Mutations in an antibody Fv against a bacterial thiamine-binding domain protein

The target is a bacterial thiamine-binding protein domain-containing protein, possibly a single domain of it.

Target sequence: MNVEVQAILFPYDGSRTAAVIKEFESALEAAGVLCVVGNMAVSCYGEMDTVLSTINTAYQAIAVTDKLSISLVIANDMPQIGRKT

Starting Fv, with VH and VL each numbered sequentially: VH: QVQLQQSGPRLVRPSQTLSLTCAISGDSINKDFSTWSWIRQSPSRGLEWLGRTFYSSSWRNDYAVSVKSRITVNPDTSRNQFTLQLNSVTPEDTALYYCARMTFILDGRTSNWSFYWGQGTLVTVSS VL: QSALTQPASVSGSPGQSITISCTGTSSDIVNLDKVNWYQQHPDKAPKVLLYEASKRPSGVSSRFSGSKSGNTASLTISGLQAEDQADYHCSSRALNGQRVFGGGTKLTVL

Folding the sequences together gives this model.
């Protein structure tokens, strides 16, 4: 099923926040997951197994060098990204 | 170190299937955050993205709308390669074909994008 | 038709700076924050000069810089050299997952 996942990343080193968000976005982009970056959150769109598997891999890769927590909100109401009237 | 080596026939008859192979050395097709693409170039159409394969819980594909009905891109993990098949070719499919890898690398405290292109294969579609 | 428009050609003299534009036809379709720039010499595969509009991979000269404003991304080559004579392509990802290339720009060094 298709989902929206809002990911909020909380690096313990606050000076790393912008870099960690960019790394996370880039990892998801490599897997073809559509991402929209907000102030502190990344909204990720796609097939649920693809999105969650990619988030899992991205988190583990960042966690090699950064201590962080992540909050996920999963919604099963998929907006029509890129579609307009 | 990483190299993409292309192979396949350079002359294909109209209505037949164009098949190309891209072999990877110096890294694995299973590398995380990688996308494996086919791109072609002709004087009349310029660079044209055809499609890709990538792994996310399973192998998945995205194809250009213009070729979606005729294209297949397959990984071959046992041979560390990926392939292009383009069915029902016409002379308008005559082009220089490239394979490419785009990978996001997150290594230690550094991150970057890695880009590799194959050497190119000129495929002529002609009787 | 391409969602990215480039001039067909540009020219400059050695030592000058030149700019090549890449204009999106709709901002809803093309993400200009993710523009890649490629240099292609005759009979060679394209080489990435810039990614994410302005970032240089290792080994790319600081003479190559990128920017964006509105719906236009720009590649600037400063201190133009004879070896800069090549074709230049922009590319980005459309929101529907398609990758799009501009039509390419032929740079002539006079």
């Amino acid at each position: 099923m298709n989902v929206e996942v809002q990911a909020i990343l909380f690096p313990y080193d606050g000076s790393r926040t912008a870099a960690v968000i960019k790394e996370f976005e880039s990892a998801l982009e490599a897997a073809g997951v559509l991402c929209v970056v907000g102030n502190m959150a990344v909204s990720c769109y796609g097939e649920m197994d693809t999105v969650l598997s990619t988030i899992n891999t991205a988190y583990q890769a960042i966690a090699v060098t950064d201590k962080l927590s992540i909050s996920l909100v999963i919604a099963n109401d998929m907006p029509q990204i890129g579609r307009k009237t | 170190q990483v190299q993409l080596q292309q192979s396949g026939p350079r002359l294909v008859r109209p209505s037949q299937t164009l098949s190309l192979t891209c072999a990877i050395s110096g890294d694995s097709i299973n590398k995380d955050f990688s996308t494996w693409s086919w791109i072609r170039q002709s004087p009349s159409r310029g660079l044209e993205w055809l499609g890709r394969t990538f792994y996310s819980s399973s192998w998945r594909n995205d194809y250009a709308v213009s070729v979606k009905s005729r294209i297949t891109v397959n990984p071959d993990t046992s041979r560390n390669q990926f392939t292009l098949q383009l069915n029902s070719v016409t002379p308008e499919d005559t082009a220089l074909y490239y394979c490419a890898r785009m990978t996001f690398i997150l290594d230690g405290r550094t991150s970057n994008w890695s880009f590799y292109w194959g050497q190119g294969t000129l495929v002529t579609v002609s009787s | 038709q391409s969602a990215l428009t480039q001039p067909a050609s540009v020219s400059g003299s050695p030592g000058q700076s030149i700019t090549i534009s890449c204009t999106g036809t709709s901002s809803d379709i093309v993400n200009l924050d993710k523009v890649n720039w490629y240099q292609q010499h005759p009979d060679k595969a394209p080489k990435v000069l810039l990614y994410e509009a302005s970032k240089r991979p290792s080994g790319v000269s600081s003479r190559f810089s990128g920017s964006k404003s509105g719906n236009t991304a720009s590649l600037t080559i400063s201190g133009l050299q004879a070896e800069d004579q090549a074709d230049y392509h922009c590319s980005s990802r459309a929101l529907n997952g398609q990758r799009v290339f501009g039509g390419g720009t032929k740079l002539t060094v006079l």

Every structure and every change in binding described here is a computational prediction, and none has been measured.

Candidate 1 carries VL p.Glu52Thr in CDR-L2, where the glutamate forms a salt bridge with target Lys22. Predicted binding is about the same, so the starting design remains the current lead. The threonine finds no stable partner, but VL Lys34 also no longer sits close to the like-charged target Lys22. The lost attraction and the relieved repulsion may offset each other.

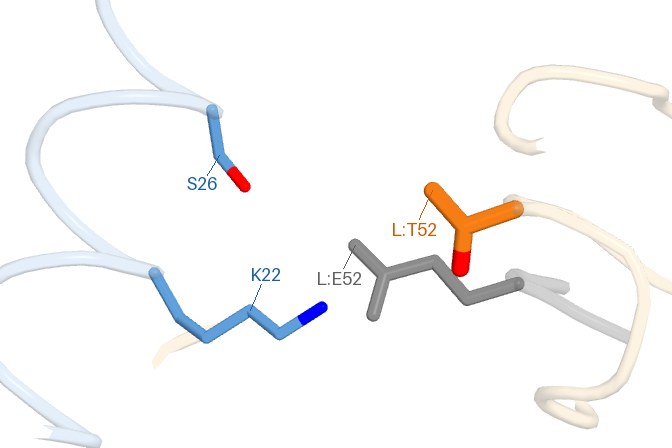
VL p.Glu52Thr beside target Lys22 and Ser26, with the old side chain in gray, the new one in orange and target residues in blue. Each close-up shows one of several predicted models, with close polar atoms joined by dashes; a bond that most other predictions lack is treated as absent in the text.

Candidate 2 combines VH p.Thr35Ser + p.Leu106Ile. The CDR-H1 threonine only grazes target Ala30, while the CDR-H3 leucine rests against target Glu23, Ala61 and Ile62. Predicted binding is stronger, and this becomes the current lead. Both new residues keep the same partners. Nearby, VH Ser111 gains a hydrogen bond to target Glu23, and VH Phe104 leaves target Ala27. The beta-branched isoleucine may seat the loop better, although neither mutation is tested alone.

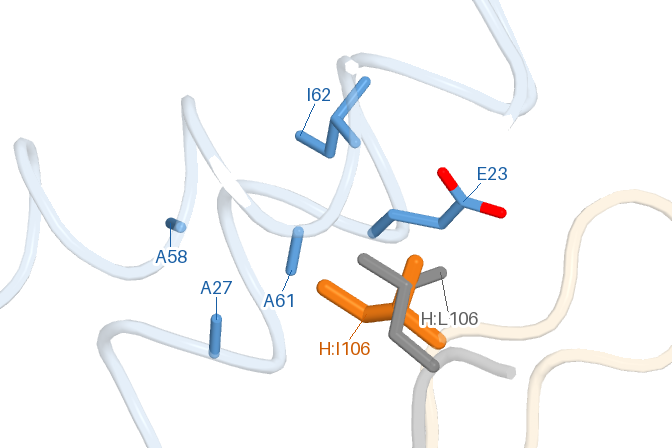
VH p.Leu106Ile with target Glu23, Ala61 and Ile62.

Candidate 3 is VH p.Ile106Leu + p.Gly108Lys, both in CDR-H3. The isoleucine contacts target Glu23, Ala61 and Ile62, and the glycine brushes target Arg16, Glu23 and Thr65. The result is a large predicted loss. The leucine misses target Ile62, and the lysine only skims target Thr65. VH Ser111 loses its hydrogen bond, and VH Trp113 its packing against target Glu29. Since the starting design accommodates leucine, the long, charged lysine is the likelier cause, though both may contribute.

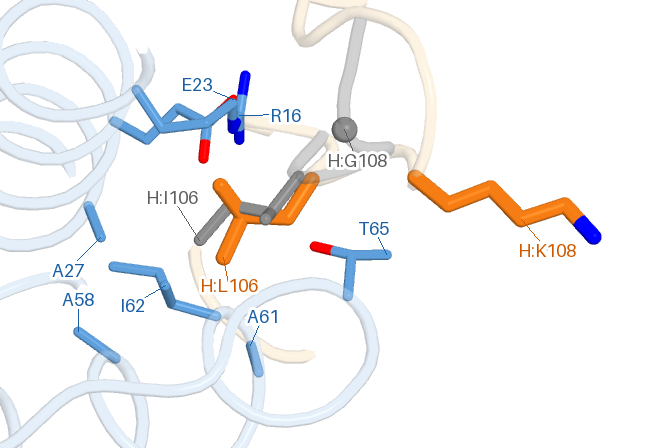
VH p.Ile106Leu + p.Gly108Lys with target Arg16, Glu23, Ala61, Ile62 and Thr65.

Candidate 4 introduces VL p.Arg93Leu in CDR-L3, replacing an arginine that hydrogen-bonds to the backbone of target Gly32. Predicted affinity is higher, and the mutation joins the two VH changes in the current lead. The leucine lies against target Glu29, Gly32 and Leu34. New hydrogen bonds link VL Asn31 to the backbone of target Cys35 and VH Ser56 to target Ser53, while VH Asp32 loses contact with target Thr57. A compact nonpolar side chain probably suits the patch around target Leu34 better than a flexible, charged one that is costly to bury.

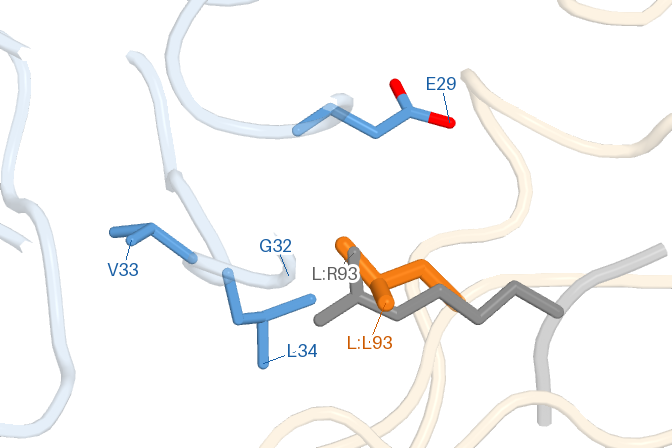
VL p.Arg93Leu with target Glu29, Gly32, Val33 and Leu34.

Candidate 5 pairs VL p.Lys34Trp + p.Leu95Phe. The CDR-L1 lysine, though near target Lys22, forms salt bridges with target Glu25 and Glu29 and a hydrogen bond with target Ser26. The CDR-L3 leucine touches target Leu34 and Ile81. Predicted binding is weaker, and the pair is dropped. The tryptophan covers the lysine's three partners without the polar bonds, and the phenylalanine meets target Tyr45 and Met78 instead. Losing the salt bridges is a plausible cause, but its effect cannot be separated from the change in CDR-L3.

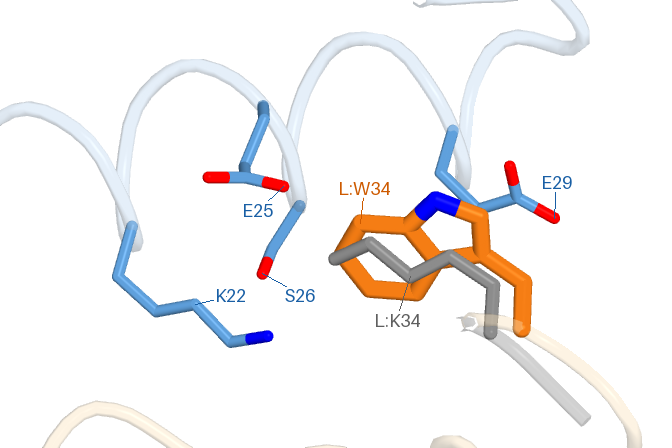
VL p.Lys34Trp with target Lys22, Glu25, Ser26 and Glu29.

Candidate 6 has VH p.Gly108Asp alone, at the glycine lying lightly against target Arg16, Glu23 and Thr65. Predicted affinity is much lower than for the current lead. The Fv cannot be placed reliably, so there are no new contacts to interpret. The loop may need glycine's small size or its backbone freedom.

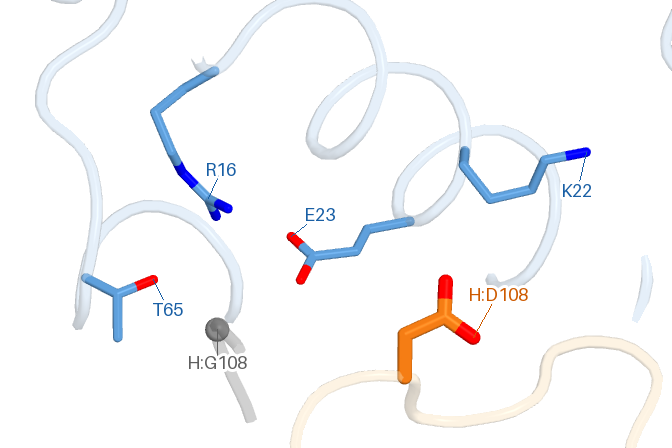
VH p.Gly108Asp overlaid on the earlier design's pose, with target Arg16, Lys22, Glu23 and Thr65.

Candidate 7 joins VH p.Ile106Tyr + VL p.Gly97Lys. In the current lead, the isoleucine sits against target Glu23 and Ala61, and the CDR-L3 glycine just reaches target Gly32. A large predicted loss follows. The Fv shifts, the tyrosine has no lasting contact, and VH Phe33 comes away from target Ala27, Thr57 and Ala58. The lysine does pack against target Gly32, with a hydrogen bond between their backbones. Tyrosine may be too bulky for its site, although either mutation could drive the movement.

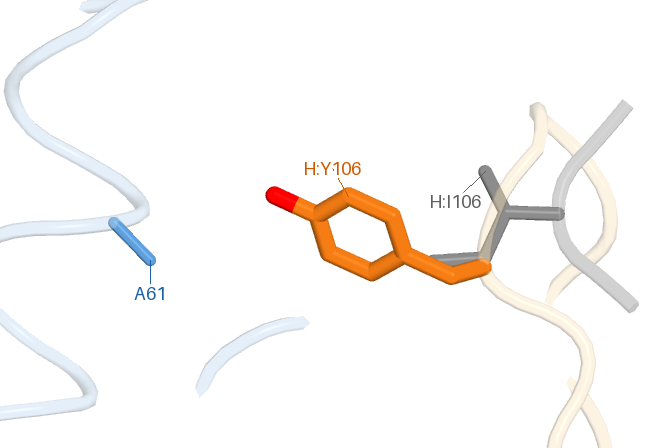
VH p.Ile106Tyr near target Ala61, with the earlier binder overlaid on this candidate's pose.

Candidate 8 makes VH p.Phe54Ile in CDR-H2, where the ring touches target Ala31 and Thr50. Predicted affinity is essentially unchanged, and the current lead stays. The isoleucine keeps only target Ala31, and the surrounding hydrogen bonds rearrange. VH Ser57 gains one to target Thr57, VH Arg60 replaces VH Arg52 at the backbone of target Ala31, and VH Ser56 loses bonds to target Ser53 and Thr54. These exchanges appear to balance, suggesting that the ring is dispensable.

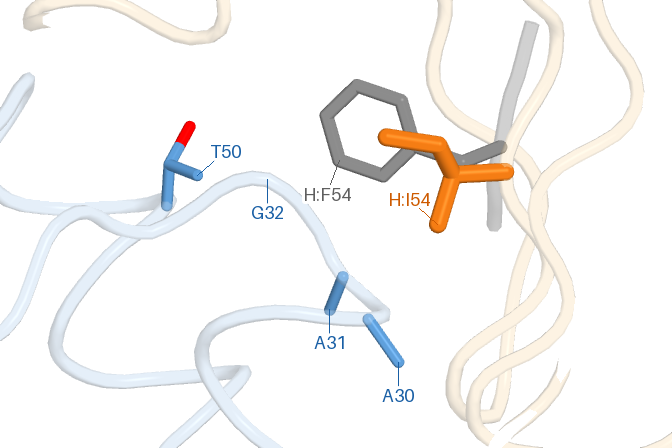
VH p.Phe54Ile with target Ala30, Ala31, Gly32 and Thr50.

Candidate 9 is VH p.Ser34Pro + p.Ile106Leu. The CDR-H1 serine has a glancing contact with target Ala30, and the isoleucine meets target Glu23 and Ala61. Predicted binding is far weaker, with no dependable arrangement of the complex. Proline restricts the backbone and may distort the loop beside VH Phe33, but the return to leucine could share responsibility.

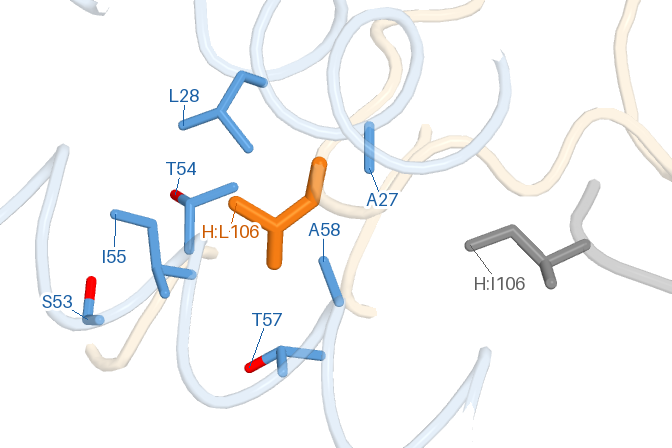
VH p.Ile106Leu overlaid on the earlier design's pose, with target residues including Ala27, Thr54, Thr57 and Ala58.

Candidate 10 carries VH p.Ser56Lys. This CDR-H2 serine hydrogen-bonds to target Ser53 and Thr54 and to the backbone of target Thr50. The mutation brings a large predicted loss, and the position of the Fv becomes uncertain. A long lysine probably cannot fit where the small hydroxyl sits against the helix, or reproduce its bonds.

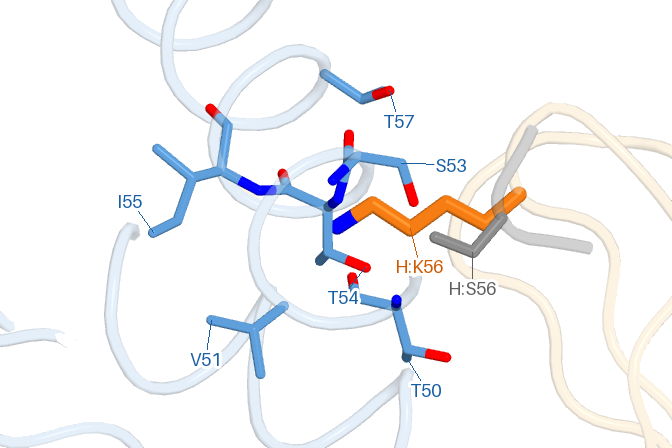
VH p.Ser56Lys overlaid on the earlier design's pose, with target Thr50, Ser53 and Thr54.

Candidate 11 combines VH p.Phe54Leu + p.Arg60His in CDR-H2. The phenylalanine contacts target Ala31 and Thr50. The arginine forms a salt bridge with target Glu47, lies against target Asp49 and Thr50, and hydrogen-bonds to the latter. Predicted affinity is lower. The leucine retains target Ala31, and the histidine bonds to target Thr50 and Ser53 but makes no salt bridge. Because isoleucine is tolerated at VH position 54, the missing charge pair is the more likely explanation, though it is not isolated here.

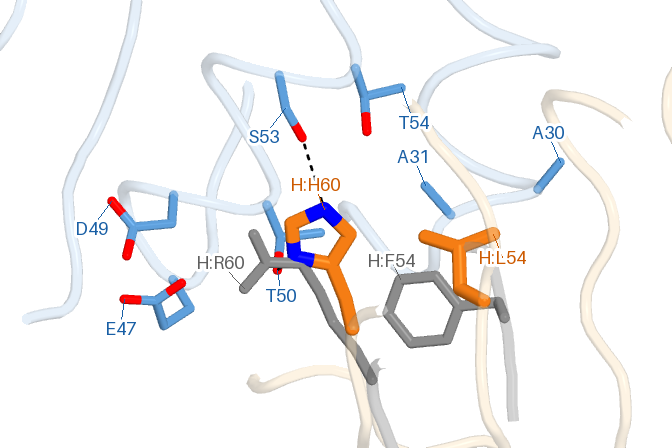
VH p.Phe54Leu + p.Arg60His with target Ala31, Glu47, Asp49, Thr50 and Ser53.

Candidate 12 has VH p.Phe33Gln + VL p.Ala94Tyr. The CDR-H1 phenylalanine covers target Ala27, Thr57, Ala58 and Ala61, while the CDR-L3 alanine grazes target Leu34. Predicted binding is much weaker, and neither new residue can be located with confidence. Polar glutamine is probably a poor match for the alanine-rich surface, and the tyrosine may add crowding.

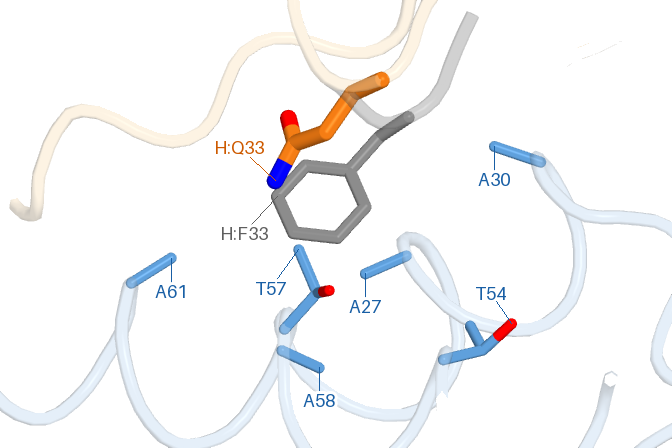
VH p.Phe33Gln with target Ala27, Thr57, Ala58 and Ala61.

Candidate 13, VH p.Phe33His + p.Ser34Asp, changes the same phenylalanine and the neighboring serine that brushes target Ala30. Predicted affinity is far lower, and no trustworthy binding geometry emerges. Histidine keeps a ring but is smaller and more polar, and aspartate brings a charge near a nonpolar surface. Either could account for the result.

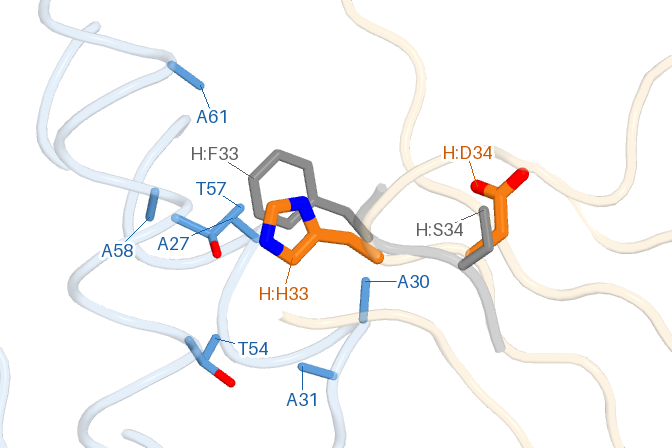
VH p.Phe33His + p.Ser34Asp with target Ala27, Ala30, Thr57, Ala58 and Ala61.

Candidate 14 makes VH p.Trp113Tyr in CDR-H3, where the tryptophan spans target Ser26, Glu29 and Ala30. The predicted loss is large. The tyrosine touches only target Glu29, to which it also hydrogen-bonds. The Fv moves, making some new contacts but pulling VH Phe33 off target Thr57, Ala58 and Ala61. The broad indole ring may help set the orientation of the whole Fv.

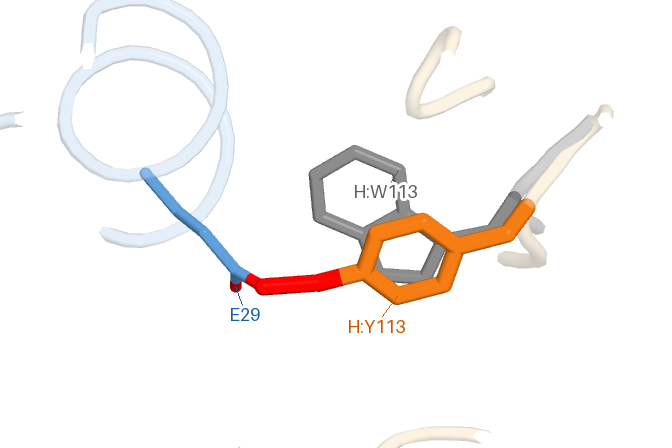
VH p.Trp113Tyr near target Glu29, with the earlier binder overlaid on this candidate's pose.

Candidate 15 is VH p.Gly108His, at the glycine bordering target Arg16, Glu23 and Thr65. Predicted binding is far weaker, and the complex is too uncertain to yield contacts. Lysine, aspartate and histidine here all accompany large predicted losses, which points to limited space or backbone shape more than to charge.

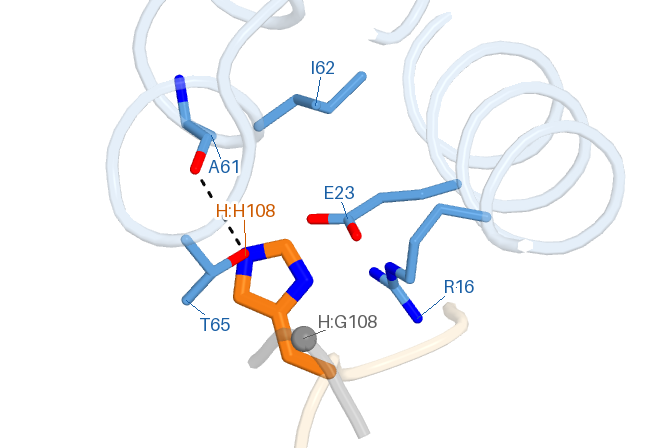
VH p.Gly108His with target Arg16, Glu23, Ala61, Ile62 and Thr65.

The best design overall is candidate 4, carrying VH p.Thr35Ser + VH p.Leu106Ile + VL p.Arg93Leu. Its predicted binding is much stronger than that of the starting Fv, and its interface is modelled with moderate confidence.

Final sequence: VH: QVQLQQSGPRLVRPSQTLSLTCAISGDSINKDFSSWSWIRQSPSRGLEWLGRTFYSSSWRNDYAVSVKSRITVNPDTSRNQFTLQLNSVTPEDTALYYCARMTFIIDGRTSNWSFYWGQGTLVTVSS VL: QSALTQPASVSGSPGQSITISCTGTSSDIVNLDKVNWYQQHPDKAPKVLLYEASKRPSGVSSRFSGSKSGNTASLTISGLQAEDQADYHCSSLALNGQRVFGGGTKLTVL

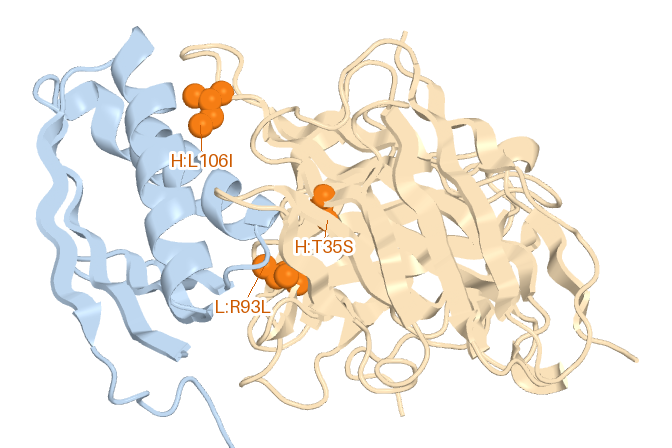
The final complex, with the target in pale blue, the Fv in pale orange and the side chains that differ from the start as orange spheres.

Against this target, the predictions favor well-fitted nonpolar side chains at the center of the interface. These are phenylalanine at VH 33 on the patch around target Ala27, Ala58 and Ala61, tryptophan at VH 113 across target Ser26, Glu29 and Ala30, and leucine at VL 93 beside target Leu34. Isoleucine at VH 106 is favored together with serine at VH 35. Around this center, the predictions favor a small hydrogen-bonding serine at VH 56 and positive charges facing the target's glutamates: VH Arg60 for target Glu47, and VL Lys34 for target Glu25 and Glu29. The evidence for VH 33, VH 106 and both charges comes only from paired mutations.

VL 52 accepts threonine and VH 54 accepts isoleucine with little predicted change. The predictions argue most directly against replacing VH Gly108, putting a long charged residue at VH 56 or shrinking the ring at VH 113. With less certainty, they also disfavor polar residues at VH 33, proline or aspartate at VH 34, a bulky aromatic at VH 106, and giving up the salt bridges of VH Arg60 and VL Lys34.